An arginine on one of the target's helices marks this site, lying between an exposed strand edge and a helical face of proline, alanine, tryptophan and cysteine. The target is a bacterial coenzyme Q-binding protein COQ10 START domain-containing protein, and the binder is a 69-residue minibinder. Every structure and binding outcome here is a computed prediction, and none comes from an experiment.

Target sequence: MPANQYTFEEQWFIPGYSPAQVYEVLANATLLPQWWSGVYLAVELLGDYPAPMVGAMVRARARGFLPYTLDFTLEATRLERDRVVEVRARGDFDGIWRATLIREAGGTRVELDWRVYVNKPLIRLLSPLLRPLFAWNHCWTTPRGERGMLAYLDRLHGRRPAATPMLAPALAA

Starting binder sequence: GIYRKYMKMTYEEDGKTVVTITAELEIDDDGDYDLTVEAESDPENAPEALAKAVIFYYSMYENYVLPYR

Backbone model:
């Protein structure tokens, strides 16, 4: 049967880094606490994986805007080197996250498609009251990811963060 | 340069789209911003769509604009 769900579409821009460099961070879910640190609190491998691979699973603990934690698993469902990372989340968070990487002048554009299933009985019952919270939570978590990704890549490559907060280069509309 | 952000949120219930929110944000080098949020829904969902658009606007302002001012 059709599910109740939210979908979010947005774009990040990661200046100064190629799709390959961004992919290496995204494809390894154990790095999430290091670059998405305000949201992902801990990530633990659920098996022995010699490299990122489809079917690889981790347990994640995360938080959003509200002061409570969510516990869920992430399974890599699609990995296309330097182009696509897609994961399926199950548990307290239930959904699909996909990033598509596009090389552009000056950096990498990350097209994000985020799907959140809201079908647990209590959540369905409270849905009218919870709808504003899902939107706010997305707007709270995602800029932390965009900024965190750039900051993490800067650390890996020995680059000093800008002294003044810098906006990402403009993307064509 | 100019920071641009595009975002789209869609809520579906029982296989039907209830609300679609589209947001566009531009922030220039001086910190001036232009944030536009539009909502689409069937007429029976218009009050909810309007409420969500307002919340989406303020959440984007709080989380994207304020840190750069």

The binder's first strand pairs with the target's strand from Gln5 to Glu9, while its helix lies along the target's surface from that arginine, Arg131, to Arg147. Each variant is compared with the parent, the best design up to that point.

## p.Met9Trp in the first strand

For the binder carrying p.Met9Trp, predicted association with the target is disfavored relative to the parent. Methionine lies against the target's Tyr6, Phe8 and Ala135, and tryptophan reaches the same residues. The contacts alone do not explain the loss, though a rigid indole may fit between the target's strand and helix less comfortably than a flexible chain.

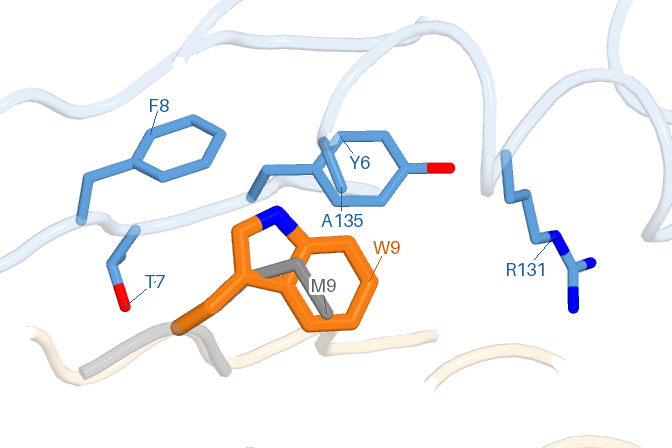
The p.Met9Trp site with target Tyr6, Phe8 and Ala135, showing the old side chain in gray, the new one in orange and target residues in blue. Dashes in these pictures mark polar contacts in a single prediction; only those that persist from model to model count as bonds in the text.

## p.Gly15Ile in the loop

Incorporating p.Gly15Ile is expected to reduce affinity sharply. Glycine only grazes the target's Pro2, and isoleucine finds no lasting partner. Elsewhere, new contacts form with target Tyr6 and Met166, but the salt bridges from binder Asp14 to target Arg124 and binder Glu48 to target Arg131 disappear. Glycine allows backbone angles that a branched residue resists, so a distorted turn is a plausible cause.

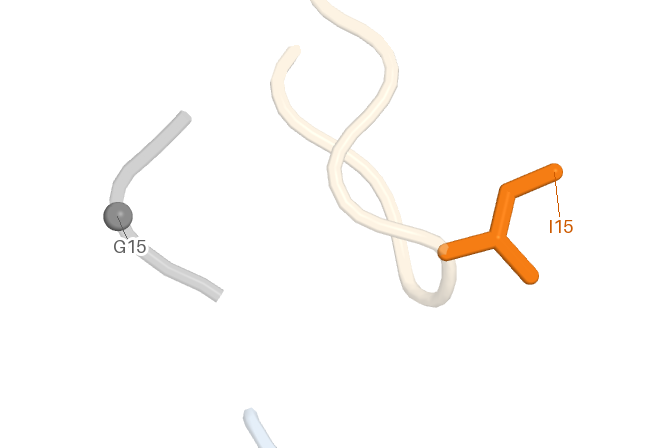
The p.Gly15Ile site, with the old binder laid onto the new pose and no target residue near enough to draw.

## p.Ile55Leu in the helix

The mutation p.Ile55Leu makes modelled binding no different. Both isomers rest against the target's Pro132. Moving the branch point apparently matters little so long as a nonpolar group still meets the proline ring.

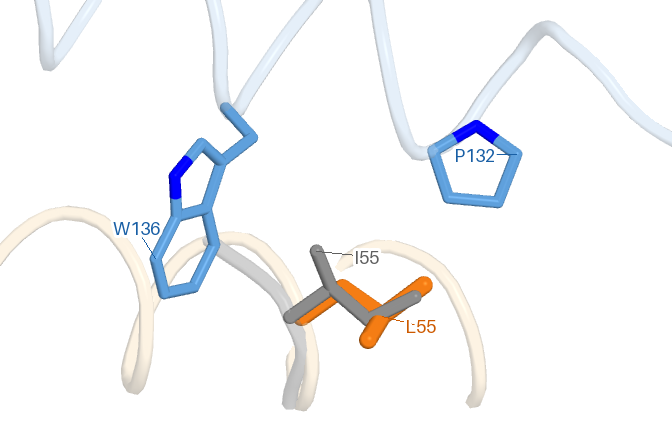
The p.Ile55Leu site with target Pro132 and Trp136.

## p.Glu62Val in the helix

With p.Glu62Val, predicted binding holds steady versus the parent. Glutamate leans on the target's Trp136, and valine does likewise. Removing the charge beside this aromatic ring brings no evident benefit, which suggests a loose contact at the edge of the interface.

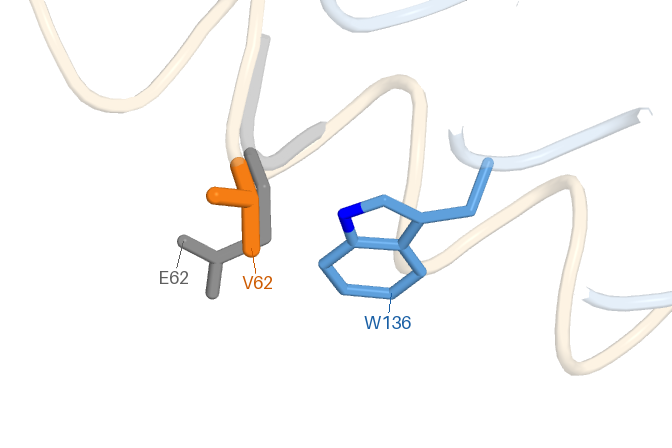
The p.Glu62Val site with target Trp136.

## p.Tyr3Ile in the first strand

The computed outcome for p.Tyr3Ile, set against the parent, is a wash. Tyrosine hydrogen-bonds to the target's Glu146 and touches Leu167 and Ala168, whereas isoleucine retains only Leu167. Binder Lys5 also loses its links to target Glu10 and Gln11, while the binder's helix gains contacts with target Trp136, Cys139 and Pro143. These changes may offset one another.

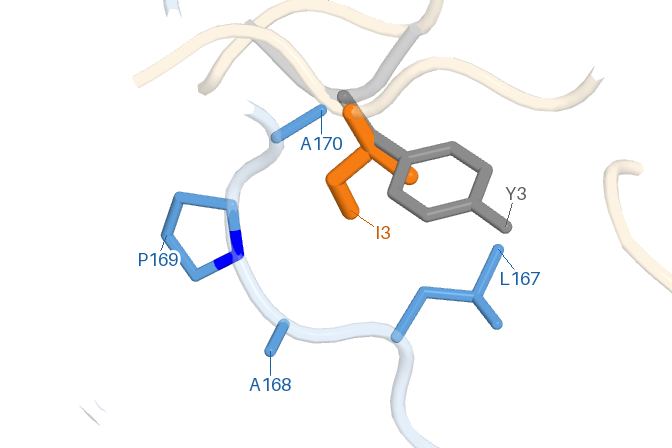
The p.Tyr3Ile site with target Leu167 through Ala170, the old binder laid onto the new pose.

## p.Tyr68Phe near the C-terminus

For p.Tyr68Phe, the prediction is unaltered binding to the target. Tyrosine hydrogen-bonds to the target's Arg147 and lies along Pro165, Met166 and Leu167. Without the hydroxyl, the ring merely brushes target Met166, Leu167 and Pro169. That so much can go without penalty suggests this end of the binder contributes little.

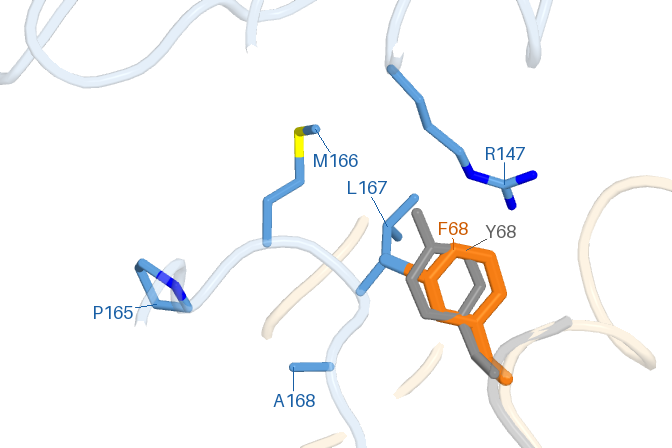
The p.Tyr68Phe site with target Arg147 and Pro165 through Ala168.

## p.Asn63Val in the helix

In the model, the parent's association with the target is favored over that of the binder carrying p.Asn63Val. Asparagine sits against the target's Cys139 and Trp140; valine instead meets Pro143 and hydrogen-bonds through its backbone to Arg147. Binder Tyr3 also loses its bond to target Glu146, although p.Tyr3Ile gives that up without net cost. The likelier causes are the altered packing or valine's modest fit to a helical backbone.

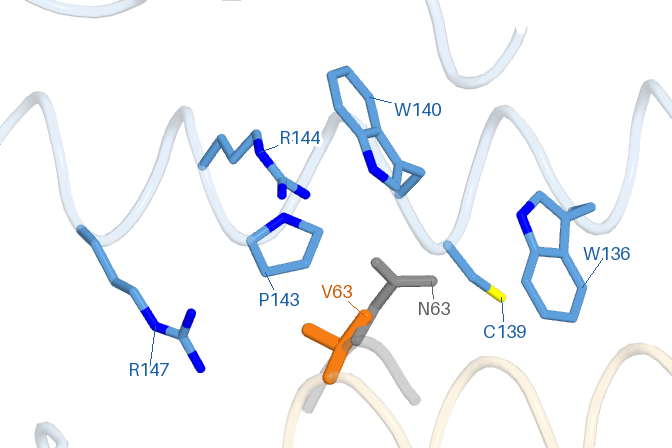
The p.Asn63Val site with target Cys139, Trp140, Pro143 and Arg147.

## p.Glu12Ser in the first strand

Introducing p.Glu12Ser is not expected to alter affinity. Serine gives up glutamate's side-chain hydrogen bond and packing with the target's Gln5 but preserves the bond between their backbones. Elsewhere, binder Tyr64 gains a hydrogen bond to target Thr142, and binder Met9 leaves target Tyr6. Strand pairing seems to be what counts here.

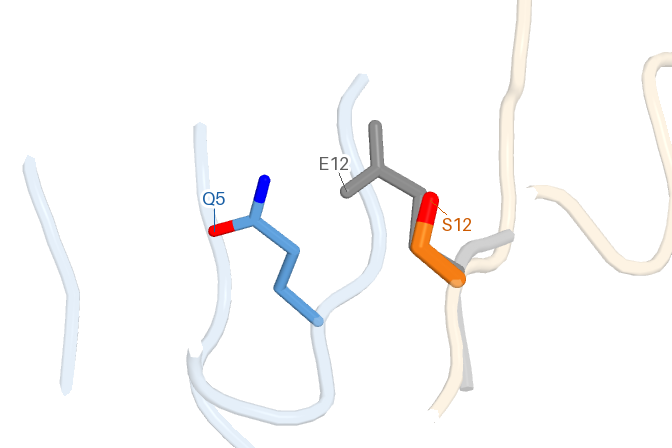
The p.Glu12Ser site with target Gln5.

## p.Ile55Val in the helix

The mutation p.Ile55Val leaves predicted binding about the same. Valine is a carbon shorter than isoleucine yet still reaches the target's Pro132. Together with the leucine variant, this points to a nonpolar contact that tolerates small changes in size and shape.

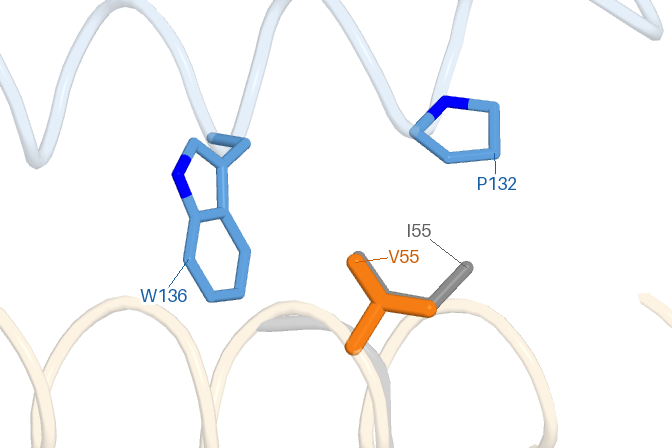
The p.Ile55Val site with target Pro132 and Trp136.

## p.Glu62Trp in the helix

Modelled binding stays level with the parent under p.Glu62Trp. The new indole meets the target's Trp136, as glutamate does, while binder Met7 slips away from target His138. Aromatic rings can stack favorably, but proximity alone does not appear to earn anything here.

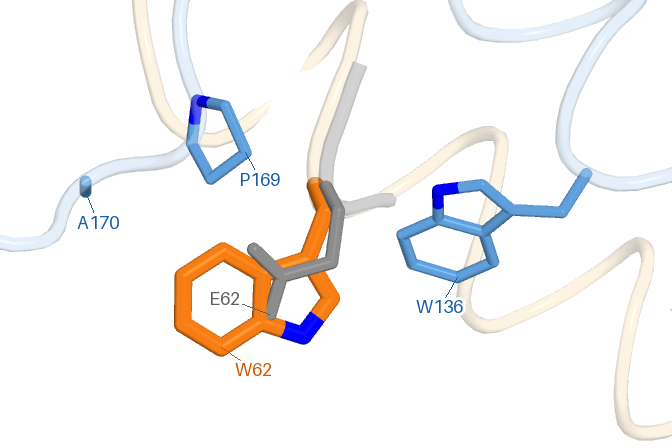
The p.Glu62Trp site with target Trp136, Pro169 and Ala170.

## p.Glu62Phe in the helix

Compared with the parent, p.Glu62Phe yields neither a predicted gain nor a loss. Phenylalanine takes over the contact with the target's Trp136, and the distant salt bridge from binder Asp14 to target Arg124 lapses. Acidic, branched and aromatic residues all fare alike at position 62, probably because it remains largely exposed to solvent.

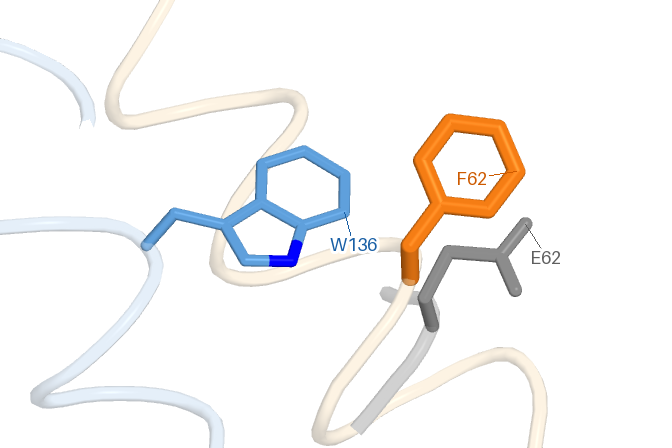
The p.Glu62Phe site with target Trp136.

## p.Phe56Asp in the helix

The model's verdict on p.Phe56Asp is severely impaired binding to the target. Phenylalanine covers the target's Ala135 and Cys139, while aspartate holds no stable contact. The binder shifts, bringing its Leu50 onto target Pro132 and breaking the polar links from its Tyr3 and Lys5 to target Glu146, Glu10 and Gln11. A short carboxylate probably can neither fill the ring's space nor shed its water against this nonpolar patch.

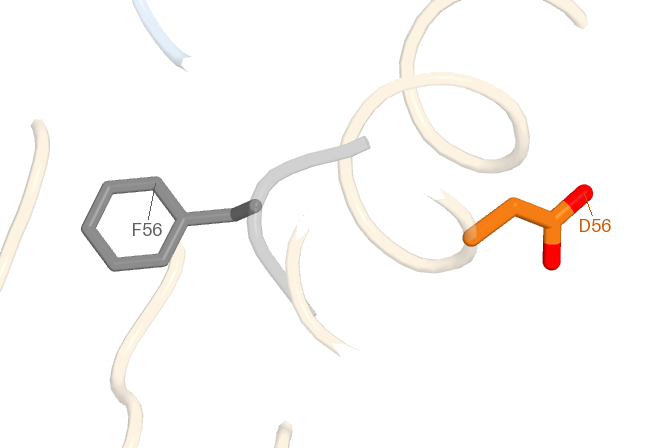
The p.Phe56Asp site, with the old binder laid onto the new pose and no target residue within drawing range.

## p.Glu12Lys in the first strand

For the binder carrying p.Glu12Lys, computed association is on par with the parent. Like serine, lysine keeps only the backbone hydrogen bond to the target's Gln5; binder Met7 also parts from target His138. Tolerance of a charge reversal strengthens the inference that the main chain does the work at this position.

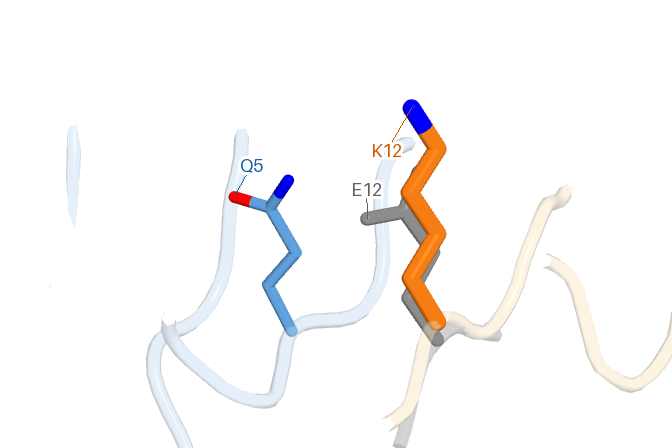
The p.Glu12Lys site with target Gln5.

## p.Thr10Ile in the first strand

Incorporating p.Thr10Ile is predicted to boost affinity, and this variant becomes the parent. Both residues pair with the target's Thr7 through the backbone, so the local contact does not account for the gain. Farther off, binder Arg4 forms a backbone bond with target Ala168, binder Ile2 meets target Ala170, and binder Lys52 reaches target Ala135. Binder Tyr3, Lys5 and Met7 lose their links to target Glu146, Glu10 and His138, respectively. Isoleucine suits extended strands and may steady the paired edge.

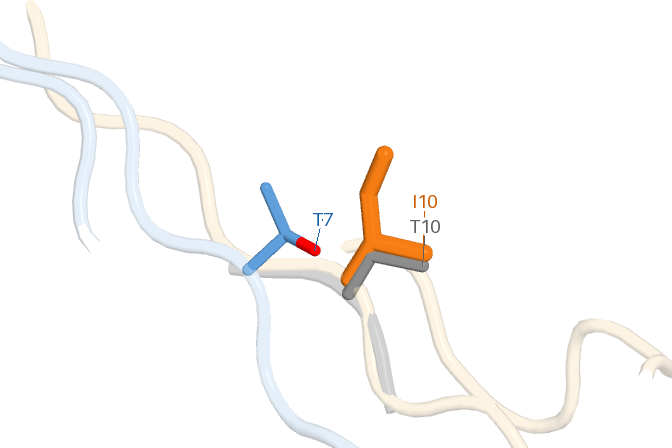
The p.Thr10Ile site with target Thr7.

## p.Asp14Asn in the loop

Added to the parent that now carries Ile10, p.Asp14Asn makes no difference to predicted binding and is not retained. Asparagine keeps aspartate's backbone hydrogen bond to the target's Asn4 and adds one to the backbone of Ala3. Binder Tyr64 gains contact with target Pro143 as binder Tyr3 loses target Pro169. The similarly shaped amide apparently serves the loop as well as the acid.

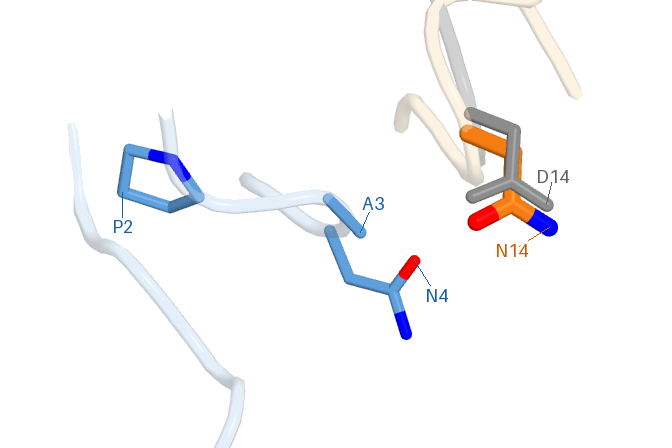
The p.Asp14Asn site with target Pro2, Ala3 and Asn4.

## p.Lys52Phe in the helix

With p.Lys52Phe, predicted binding improves over the parent, and the mutation is kept. Lysine lies against the target's Arg131 and Ala135, a position that in the starting design puts like charges close together. Phenylalanine retains both neighbors and adds target Tyr6 and Pro132, although binder Ile27 loses target Leu167. The ring plausibly helps by removing repulsion and filling nonpolar space between the target's strand and helix; this variant cannot separate those effects.

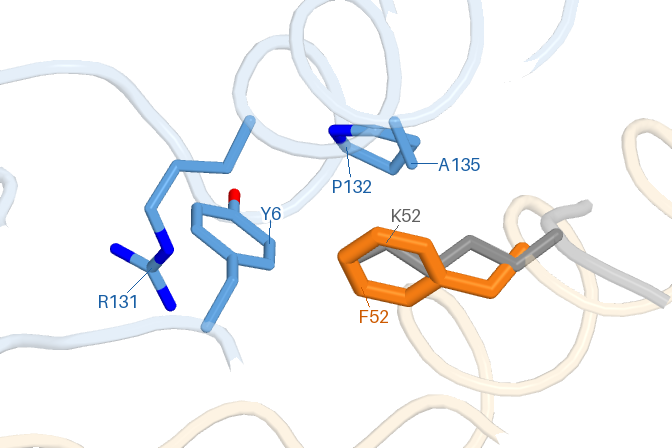
The p.Lys52Phe site with target Tyr6, Arg131, Pro132 and Ala135.

## What the target asks of a binder

The best design overall carries p.Thr10Ile/p.Lys52Phe. It is predicted to bind better than the starting design, with a confidently modelled interface.

Final binder sequence: GIYRKYMKMIYEEDGKTVVTITAELEIDDDGDYDLTVEAESDPENAPEALAFAVIFYYSMYENYVLPYR

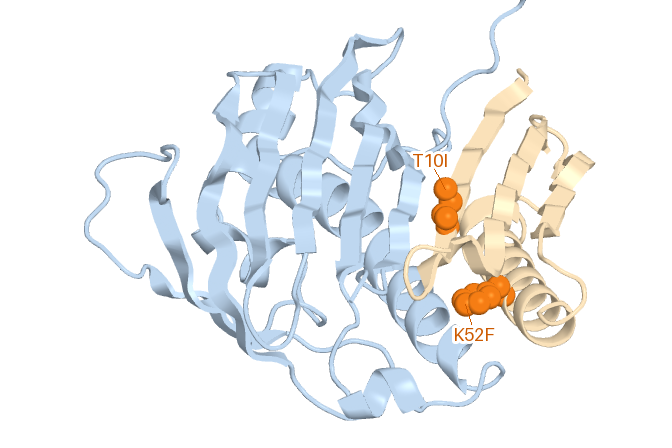
The whole final complex, with the target in pale blue, the binder in pale orange and the side chains that differ from the start as orange spheres.

The predictions favor a paired strand beside a nonpolar helical face. Binder positions 8, 10 and 12 hold the target's Glu9, Thr7 and Gln5 through the backbone, with isoleucine preferred to threonine at 10 and latitude at 12. Binder Met9 suits the space by target Tyr6 and Phe8. On the helix, the models favor phenylalanine at 52, against target Tyr6, Arg131, Pro132 and Ala135, and at 56, against target Phe8 and Cys139. An aliphatic residue at 55 covers target Pro132, while binder Glu13 and Glu48, neither tested by mutation, complement the charge of target Arg131.

Binder positions 3, 14, 62 and 68 accept the replacements tried without predicted benefit. The predictions argue against tryptophan at 9, valine in place of Asn63 and a positive charge at 52, and most strongly against isoleucine in place of the loop's Gly15 or aspartate in place of Phe56.